Substitutions in a nanobody against a DUF5405 domain-containing protein

The target is a DUF5405 domain-containing protein with this sequence: MEMYIGEKYKLTSDPMNVIINEKYEKKNKEGKVLGHGYKVVGYYSTVTKALIALLHKDLRESEAKSVEELLESIDTAVIKILNREGEL

The starting nanobody, numbered sequentially along its chain like the target, is: QVQLVESGGGLVQAGGSLRLSCTASGYPVSKMPMAWYRQAPGKERELVAAILTTGGALYADSVKGRFTISRDNTKNTVSLQMDSLKPEDTAVYYCNAAYLDPERDTLAAFWGQGTQVTVSS

The predicted pose of the binder on its target:
Amino acid sequence: MEMYIGEKYKLTSDPMNVIINEKYEKKNKEGKVLGHGYKVVGYYSTVTKALIALLHKDLRESEAKSVEELLESIDTAVIKILNREGEL
Amino acid sequence: QVQLVESGGGLVQAGGSLRLSCTASGYPVSKMPMAWYRQAPGKERELVAAILTTGGALYADSVKGRFTISRDNTKNTVSLQMDSLKPEDTAVYYCNAAYLDPERDTLAAFWGQGTQVTVSS
């Protein structure tokens, strides 16, 4: 399973876990962005728990604008879970 | 406990219009994503339109430009304006609301009983 949540996160899975991955930028020694990667930041038993954890994490760390963007992405993920037929 | 009541369904000729309404009780419509789904006989339920807590709207490709979802926070109601109706839009339309419940670690989802929309040719 692979589900993108906003610009910063994606959810993946293994047989036991839902995994939150956070995007990071790869830079050269001069600070130029060369690309991006993902690092694991949490393991959860369900997608619902992972989404709740993202909500709590972003509220602690974020400016008001980025909280609104995360809420839209979480709402979209909730709709995708309920809609089994794909993305809007 | 959230309860949803749909209204506004009925019989209409192709090319006509209907407005569906969904009134919520027990929780503000401004604090949860809400959606309209539809199910025709012998088919799977499909998403028609959704309105996010931010007010943003999402539409299925088959209804873009013809349907409009809106929210009235004062009446605690979400509506679906359906214009240029086609026989293919014939289905039972269901209102849905959902939110993440961190105290129970669950996705709470609520559904109305459905309202029939029939578009005759």
């Amino acid at each position: 399973m692979e589900m993108y949540i906003g610009e910063k996160y994606k959810l993946t899975s293994d047989p036991m876990n839902v995994i939150i991955n956070e995007k990071y930028e790869k830079k050269n020694k001069e600070g130029k962005v060369l690309g991006h990667g993902y690092k694991v930041v949490g393991y959860y038993s369900t997608v619902t728990k992972a989404l709740i954890a993202l909500l709590h994490k972003d509220l602690r760390e974020s400016e008001a604008k980025s909280v609104e963007e995360l809420l839209e992405s979480i709402d979209t993920a909730v709709i995708k879970i309920l809609n089994r037929e794909g993305e809007l | 406990q959230v309860q949803l009541v749909e209204s506004g369904g009925g019989l209409v000729q192709a090319g006509g219009s209907l407005r569906l309404s969904c009134t919520a009780s027990g929780y503000p419509v401004s604090k949860m994503p809400m959606a309209w789904y539809r199910q025709a006989p012998g088919k799977e339920r499909e998403l028609v339109a959704a309105i996010l807590t931010t007010g943003g709207a999402l539409y299925a490709d088959s209804v873009k430009g013809r349907f409009t979802i809106s929210r009235d926070n004062t009446k605690n109601t979400v509506s679906l304006q359906m214009d240029s109706l086609k026989p293919e839009d014939t289905a039972v339309y269901y209102c849905n609301a959902a939110y993440l419940d961190p105290e129970r670690d669950t996705l709470a989802a609520f559904w109305g009983q459905g309202t029939q929309v029939t578009v005759s040719s």

All structures and binding outcomes here are computational predictions, and none has been measured.

The first step changes the binder's L to R at position 107 in CDR3, where the leucine rests against target V78, I81 and L82. Predicted binding is reduced, and the starting sequence remains the working design. The variant has no reliable modelled placement, but a long, charged side chain probably suits this hydrophobic patch poorly.

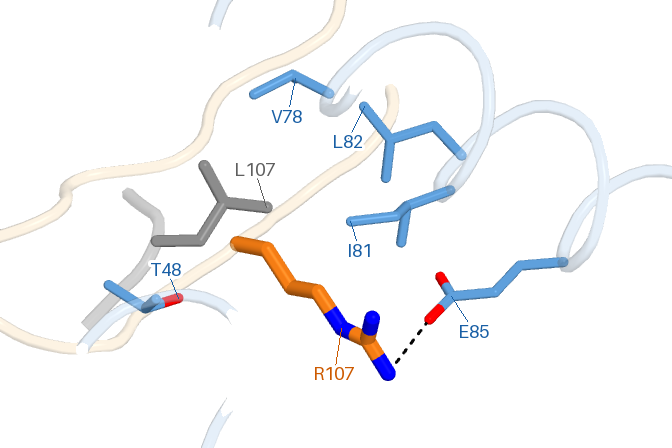
L to R at binder position 107, with the old side chain gray, the new one orange, and target T48, V78, I81, L82 and E85 blue. Throughout, dashed lines are the polar contacts of just the one model drawn; the discussion ignores those that don't recur across predictions.

Next comes L to M at position 100, a CDR3 leucine nestled among target L51, I52 and V78. The calculation disfavors it, and leucine stays. The new contacts are uncertain. Methionine is also hydrophobic, so the site may prefer leucine's particular shape or lower flexibility.

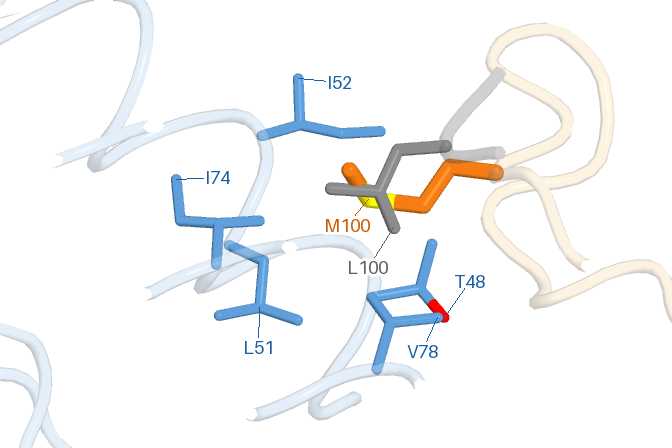
L to M at binder position 100, with target L51, I52 and V78.

Its CDR3 neighbor, which only grazes target I52, changes from D to Y at position 101. This is predicted to be damaging and is dropped. No dependable arrangement of the complex emerges, and the aspartate's faint contact does not explain the loss.

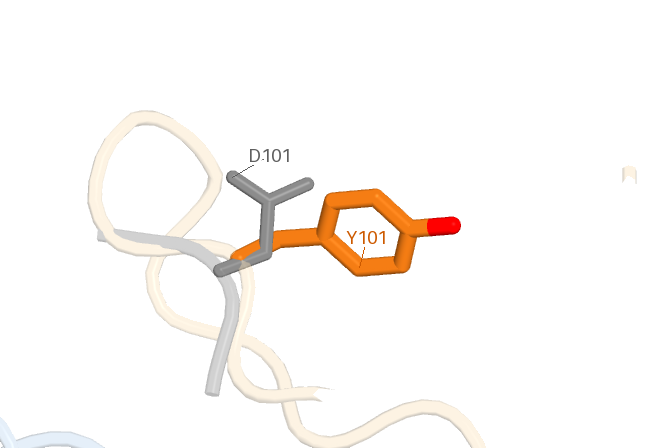
D to Y at binder position 101, with no target residue close enough to be drawn.

Another step puts L to D at position 107, again replacing the leucine that lies on target V78, I81 and L82. The variant is predicted to bind worse and is set aside. Its placement is also unresolved. Since both charges fare poorly, the likely problem is the cost of holding any charge against these nonpolar residues.

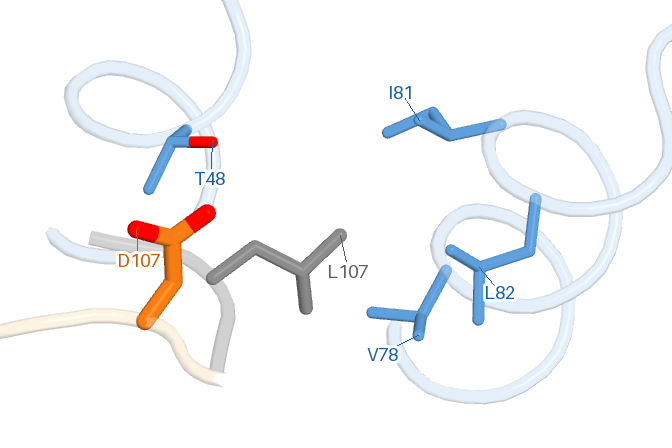
L to D at binder position 107, laid onto the earlier design's pose, with target T48, V78, I81 and L82.

In CDR1, P to V at position 33 replaces a proline that touches target D75. Predicted binding is improved, and V33 enters the working design. Valine keeps the D75 contact and reaches target I79, while binder T54 gains contact with target L71. A small, branched hydrophobic side chain seems to fill the space along this helix more fully.

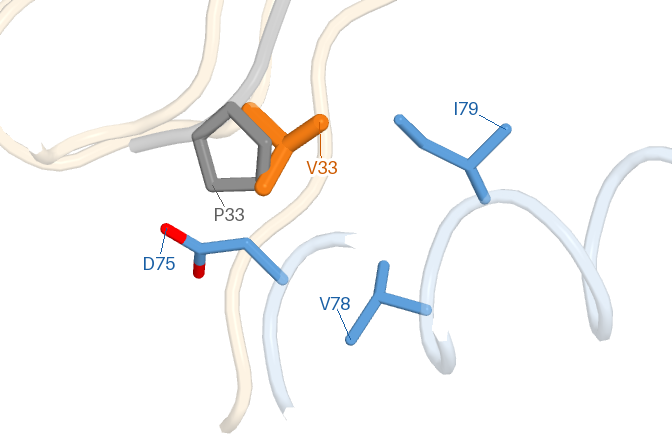
P to V at binder position 33, with target D75, V78 and I79.

Back in CDR3, D to W at position 105 replaces an aspartate lying against target K49. Predicted binding is essentially unchanged, so the working design keeps D105. Tryptophan touches target K49 and I52, and binder Y37 and L100 pick up target N83 and L55, respectively. Added contacts evidently do not guarantee a predicted gain.

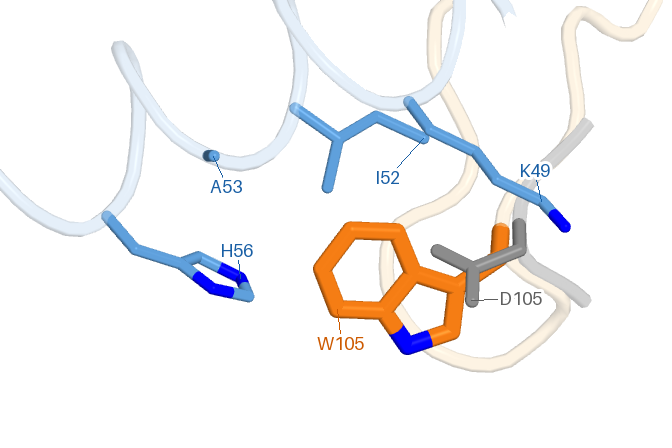
D to W at binder position 105, with target K49, I52, A53 and H56.

The next step pairs V to Y at position 33 with T to L at position 54. The valine contacts target D75 and I79, while the CDR2 threonine touches target L71 and E72 and hydrogen-bonds to E72. The pair is strongly disfavored by the calculation and is discarded. The complex cannot be modelled with confidence. Tyrosine may crowd the helix, and leucine's side chain cannot form the hydrogen bond, but their effects cannot be separated.

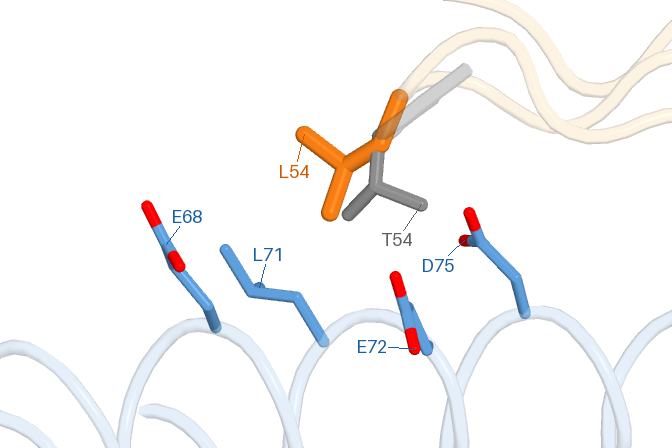
T to L at binder position 54, with target E68, L71, E72 and D75.

Two CDR1 substitutions follow: P to A at position 28, which has no consistent target contact, and V to I at position 33, which sits on target D75 and I79. Together they are predicted to be tolerated, without a gain, and neither is adopted. Isoleucine adds target V78 to valine's contacts, while binder L107 loses target I81. Position 33 appears to have room for a slightly larger aliphatic side chain.

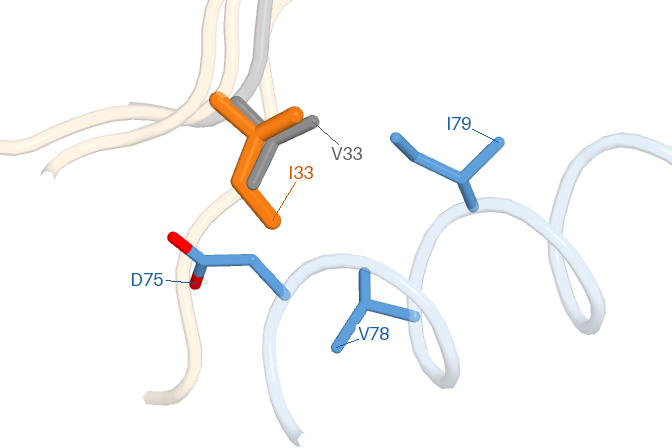
V to I at binder position 33, with target D75, V78 and I79.

In CDR3, P to M at position 102 is combined with L to G at position 107. The proline only brushes target I52 and H56, whereas the leucine covers target V78, I81 and L82. The combination is predicted to be advantageous, and both substitutions join V33 in the working design.

Methionine now lies across target L55, H56 and L59, while glycine just skims target T48 and L88. Binder Y37 gains target N83, binder L100 gains target L55, and binder D105 trades its packing against target K49 for a backbone hydrogen bond. Methionine's hydrophobic reach may outweigh the lost leucine contacts, or glycine may let the loop settle differently. Neither substitution can be credited alone.

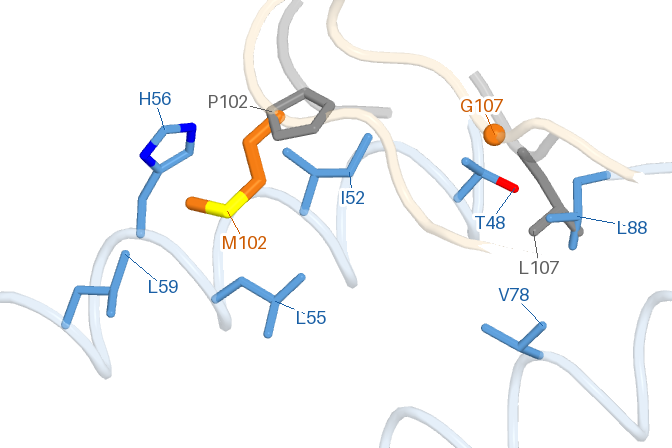
P to M at binder position 102 and L to G at position 107, with target T48, L55, H56, L59, V78 and L88.

In CDR2, L to V at position 58 shortens a side chain in light contact with target T76 and I79. Predicted binding stays about the same, and leucine is retained. Valine makes no persistent contact, which suggests that this peripheral position contributes little.

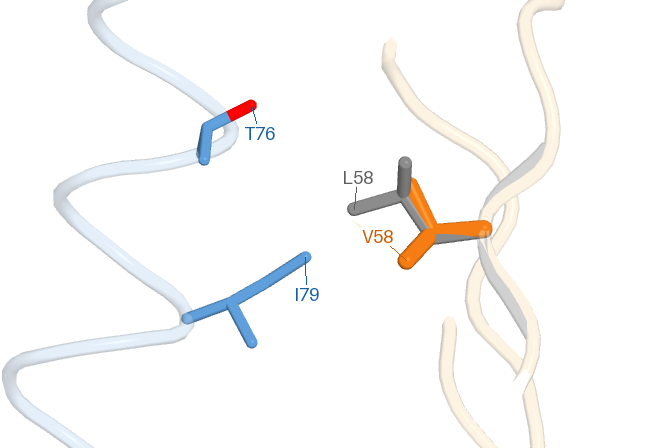
L to V at binder position 58, with target T76 and I79.

The following step combines D to A at position 105 with G to L at position 107. The aspartate has a salt bridge and a backbone hydrogen bond to target K49, and the glycine scarcely meets target T48 and L88. This variant is predicted to bind worse and is not carried forward. Leucine recovers target V78, I81 and L82, but alanine merely rests against K49. The lost polar interactions, reduced loop flexibility, or both may cost more than the restored packing supplies.

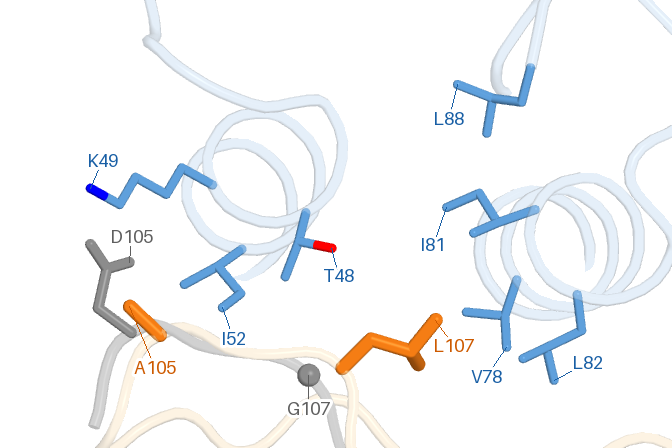
D to A at binder position 105 and G to L at position 107, with target K49, V78, I81 and L82.

M to F at position 102 then replaces the methionine spanning target L55, H56 and L59. Predicted binding is greatly reduced, so methionine stays. There is no trustworthy model of the new contacts, but a rigid ring may be unable to follow a surface that a flexible chain fits.

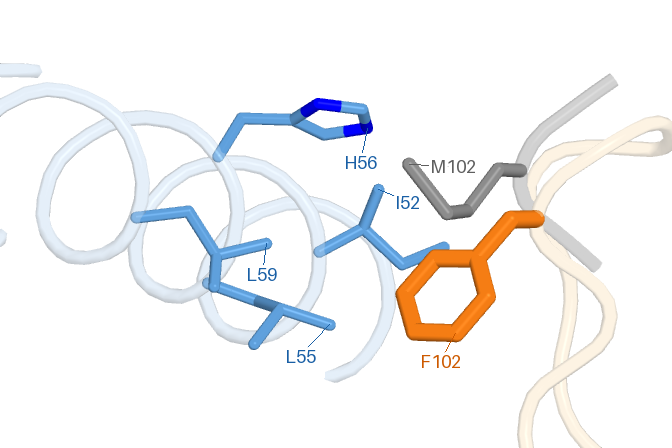
M to F at binder position 102, with target I52, L55, H56 and L59.

D to W at position 105 is now made alongside M102 and G107, replacing the aspartate that forms a salt bridge and backbone hydrogen bond with target K49. The calculation favors it, and W105 joins the working design. Tryptophan keeps the backbone bond and spreads over target K49, I52, A53 and H56. Binder M102 gains a backbone hydrogen bond to H56, and framework L47 gains contact with target I79. The same substitution was neutral earlier, so the changes at 102 and 107 probably help the loop lay the ring against the helix. A substitution's value can depend on its neighbors.

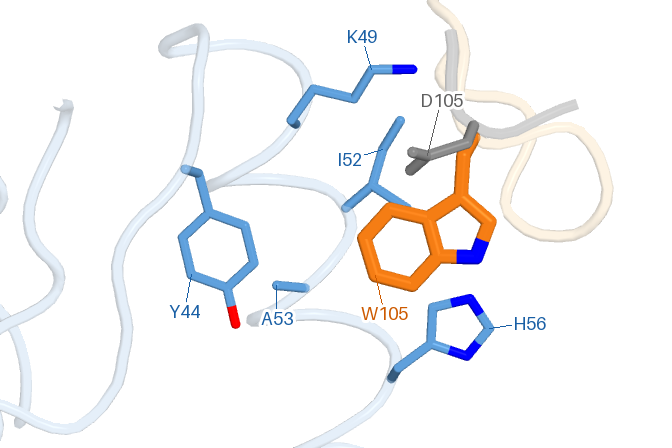
D to W at binder position 105, with target Y44, K49, I52, A53 and H56.

W to N at position 105 exchanges that ring, and its contact with target K49, I52, A53 and H56, for a small amide. The substitution is predicted to be damaging, and tryptophan is kept. Asparagine preserves only the backbone bond to K49, and binder M102 loses its bond to H56. This suggests that the ring's broad packing matters and may also steady the loop.

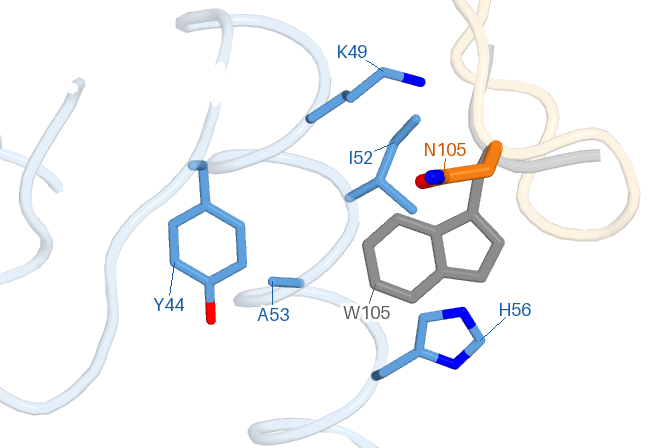
W to N at binder position 105, with target Y44, K49, I52, A53 and H56.

Next, L to I at position 100 accompanies W to F at position 105. The leucine contacts target L51, I52, L55 and V78, and the tryptophan covers target K49, I52, A53 and H56. The pair is predicted to bind far worse and is dropped. Its position on the target is uncertain. Both changes look conservative, but the shifted branch point, the smaller ring, or both may spoil a close fit.

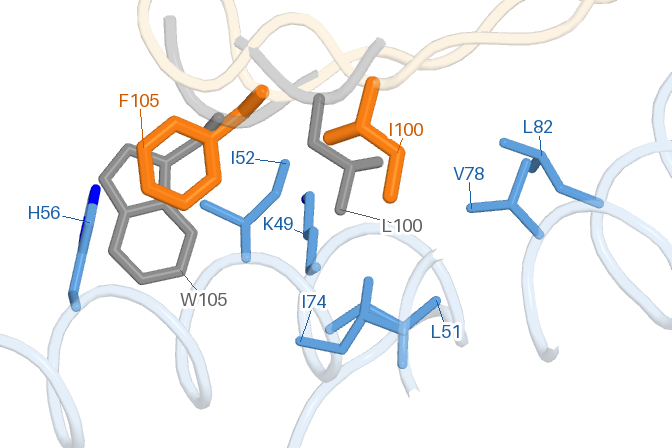
L to I at binder position 100 and W to F at position 105, with target K49, L51, I52, H56 and V78.

L to N at position 58 puts a polar side chain where leucine grazes target T76 and I79. It is predicted to be tolerated, with no advantage, and the working design stands. Asparagine makes the same faint contacts, again suggesting a minor role for this position.

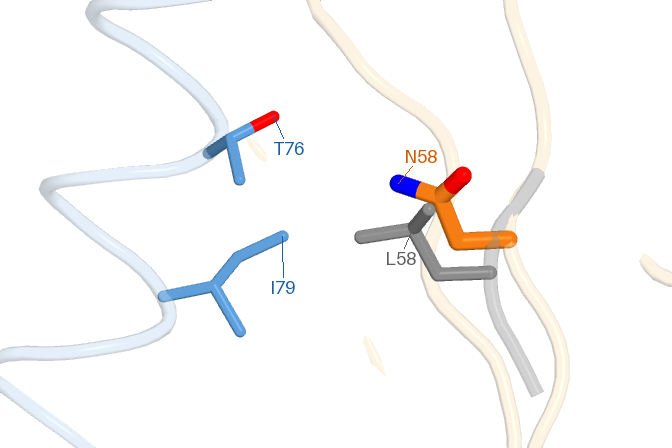
L to N at binder position 58, with target T76 and I79.

The best design overall carries P to V at position 33, P to M at position 102, D to W at position 105 and L to G at position 107. It is predicted to bind far better than the starting nanobody, although confidence in its modelled interface is moderate.

Its sequence is: QVQLVESGGGLVQAGGSLRLSCTASGYPVSKMVMAWYRQAPGKERELVAAILTTGGALYADSVKGRFTISRDNTKNTVSLQMDSLKPEDTAVYYCNAAYLDMERWTGAAFWGQGTQVTVSS

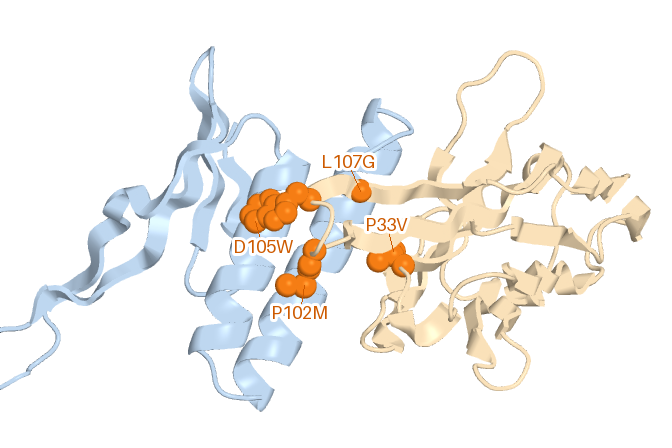
The whole final complex, with the target pale blue, the binder pale orange, and side chains that differ from the start as orange spheres.

Against this target, the predictions favor closely fitted hydrophobic side chains along its helices. CDR3 does best with leucine at 100 among target L51, I52, L55 and V78, flexible methionine at 102 over target L55, H56 and L59, and broad tryptophan at 105 over target K49, I52, A53 and H56. The tryptophan's advantage appears with M102 and G107 in place. In CDR1, position 33 suits a branched aliphatic residue such as valine against target D75 and I79.

The favored design also keeps CDR2 hydrogen bonds from T53 to target D75 and from T54 to target E72. Binder Y37, L47, A50 and L52 pack along the same helix, and binder R45 hydrogen-bonds to the backbone of target L82, though none of these positions is tested alone. Binder position 58 accepts either valine or asparagine.

The predictions argue against charge at binder position 107, methionine at 100, tyrosine at 101, phenylalanine at 102 and asparagine in place of tryptophan at 105. They also disfavor the binder combinations Y33 with L54, A105 with L107, and I100 with F105.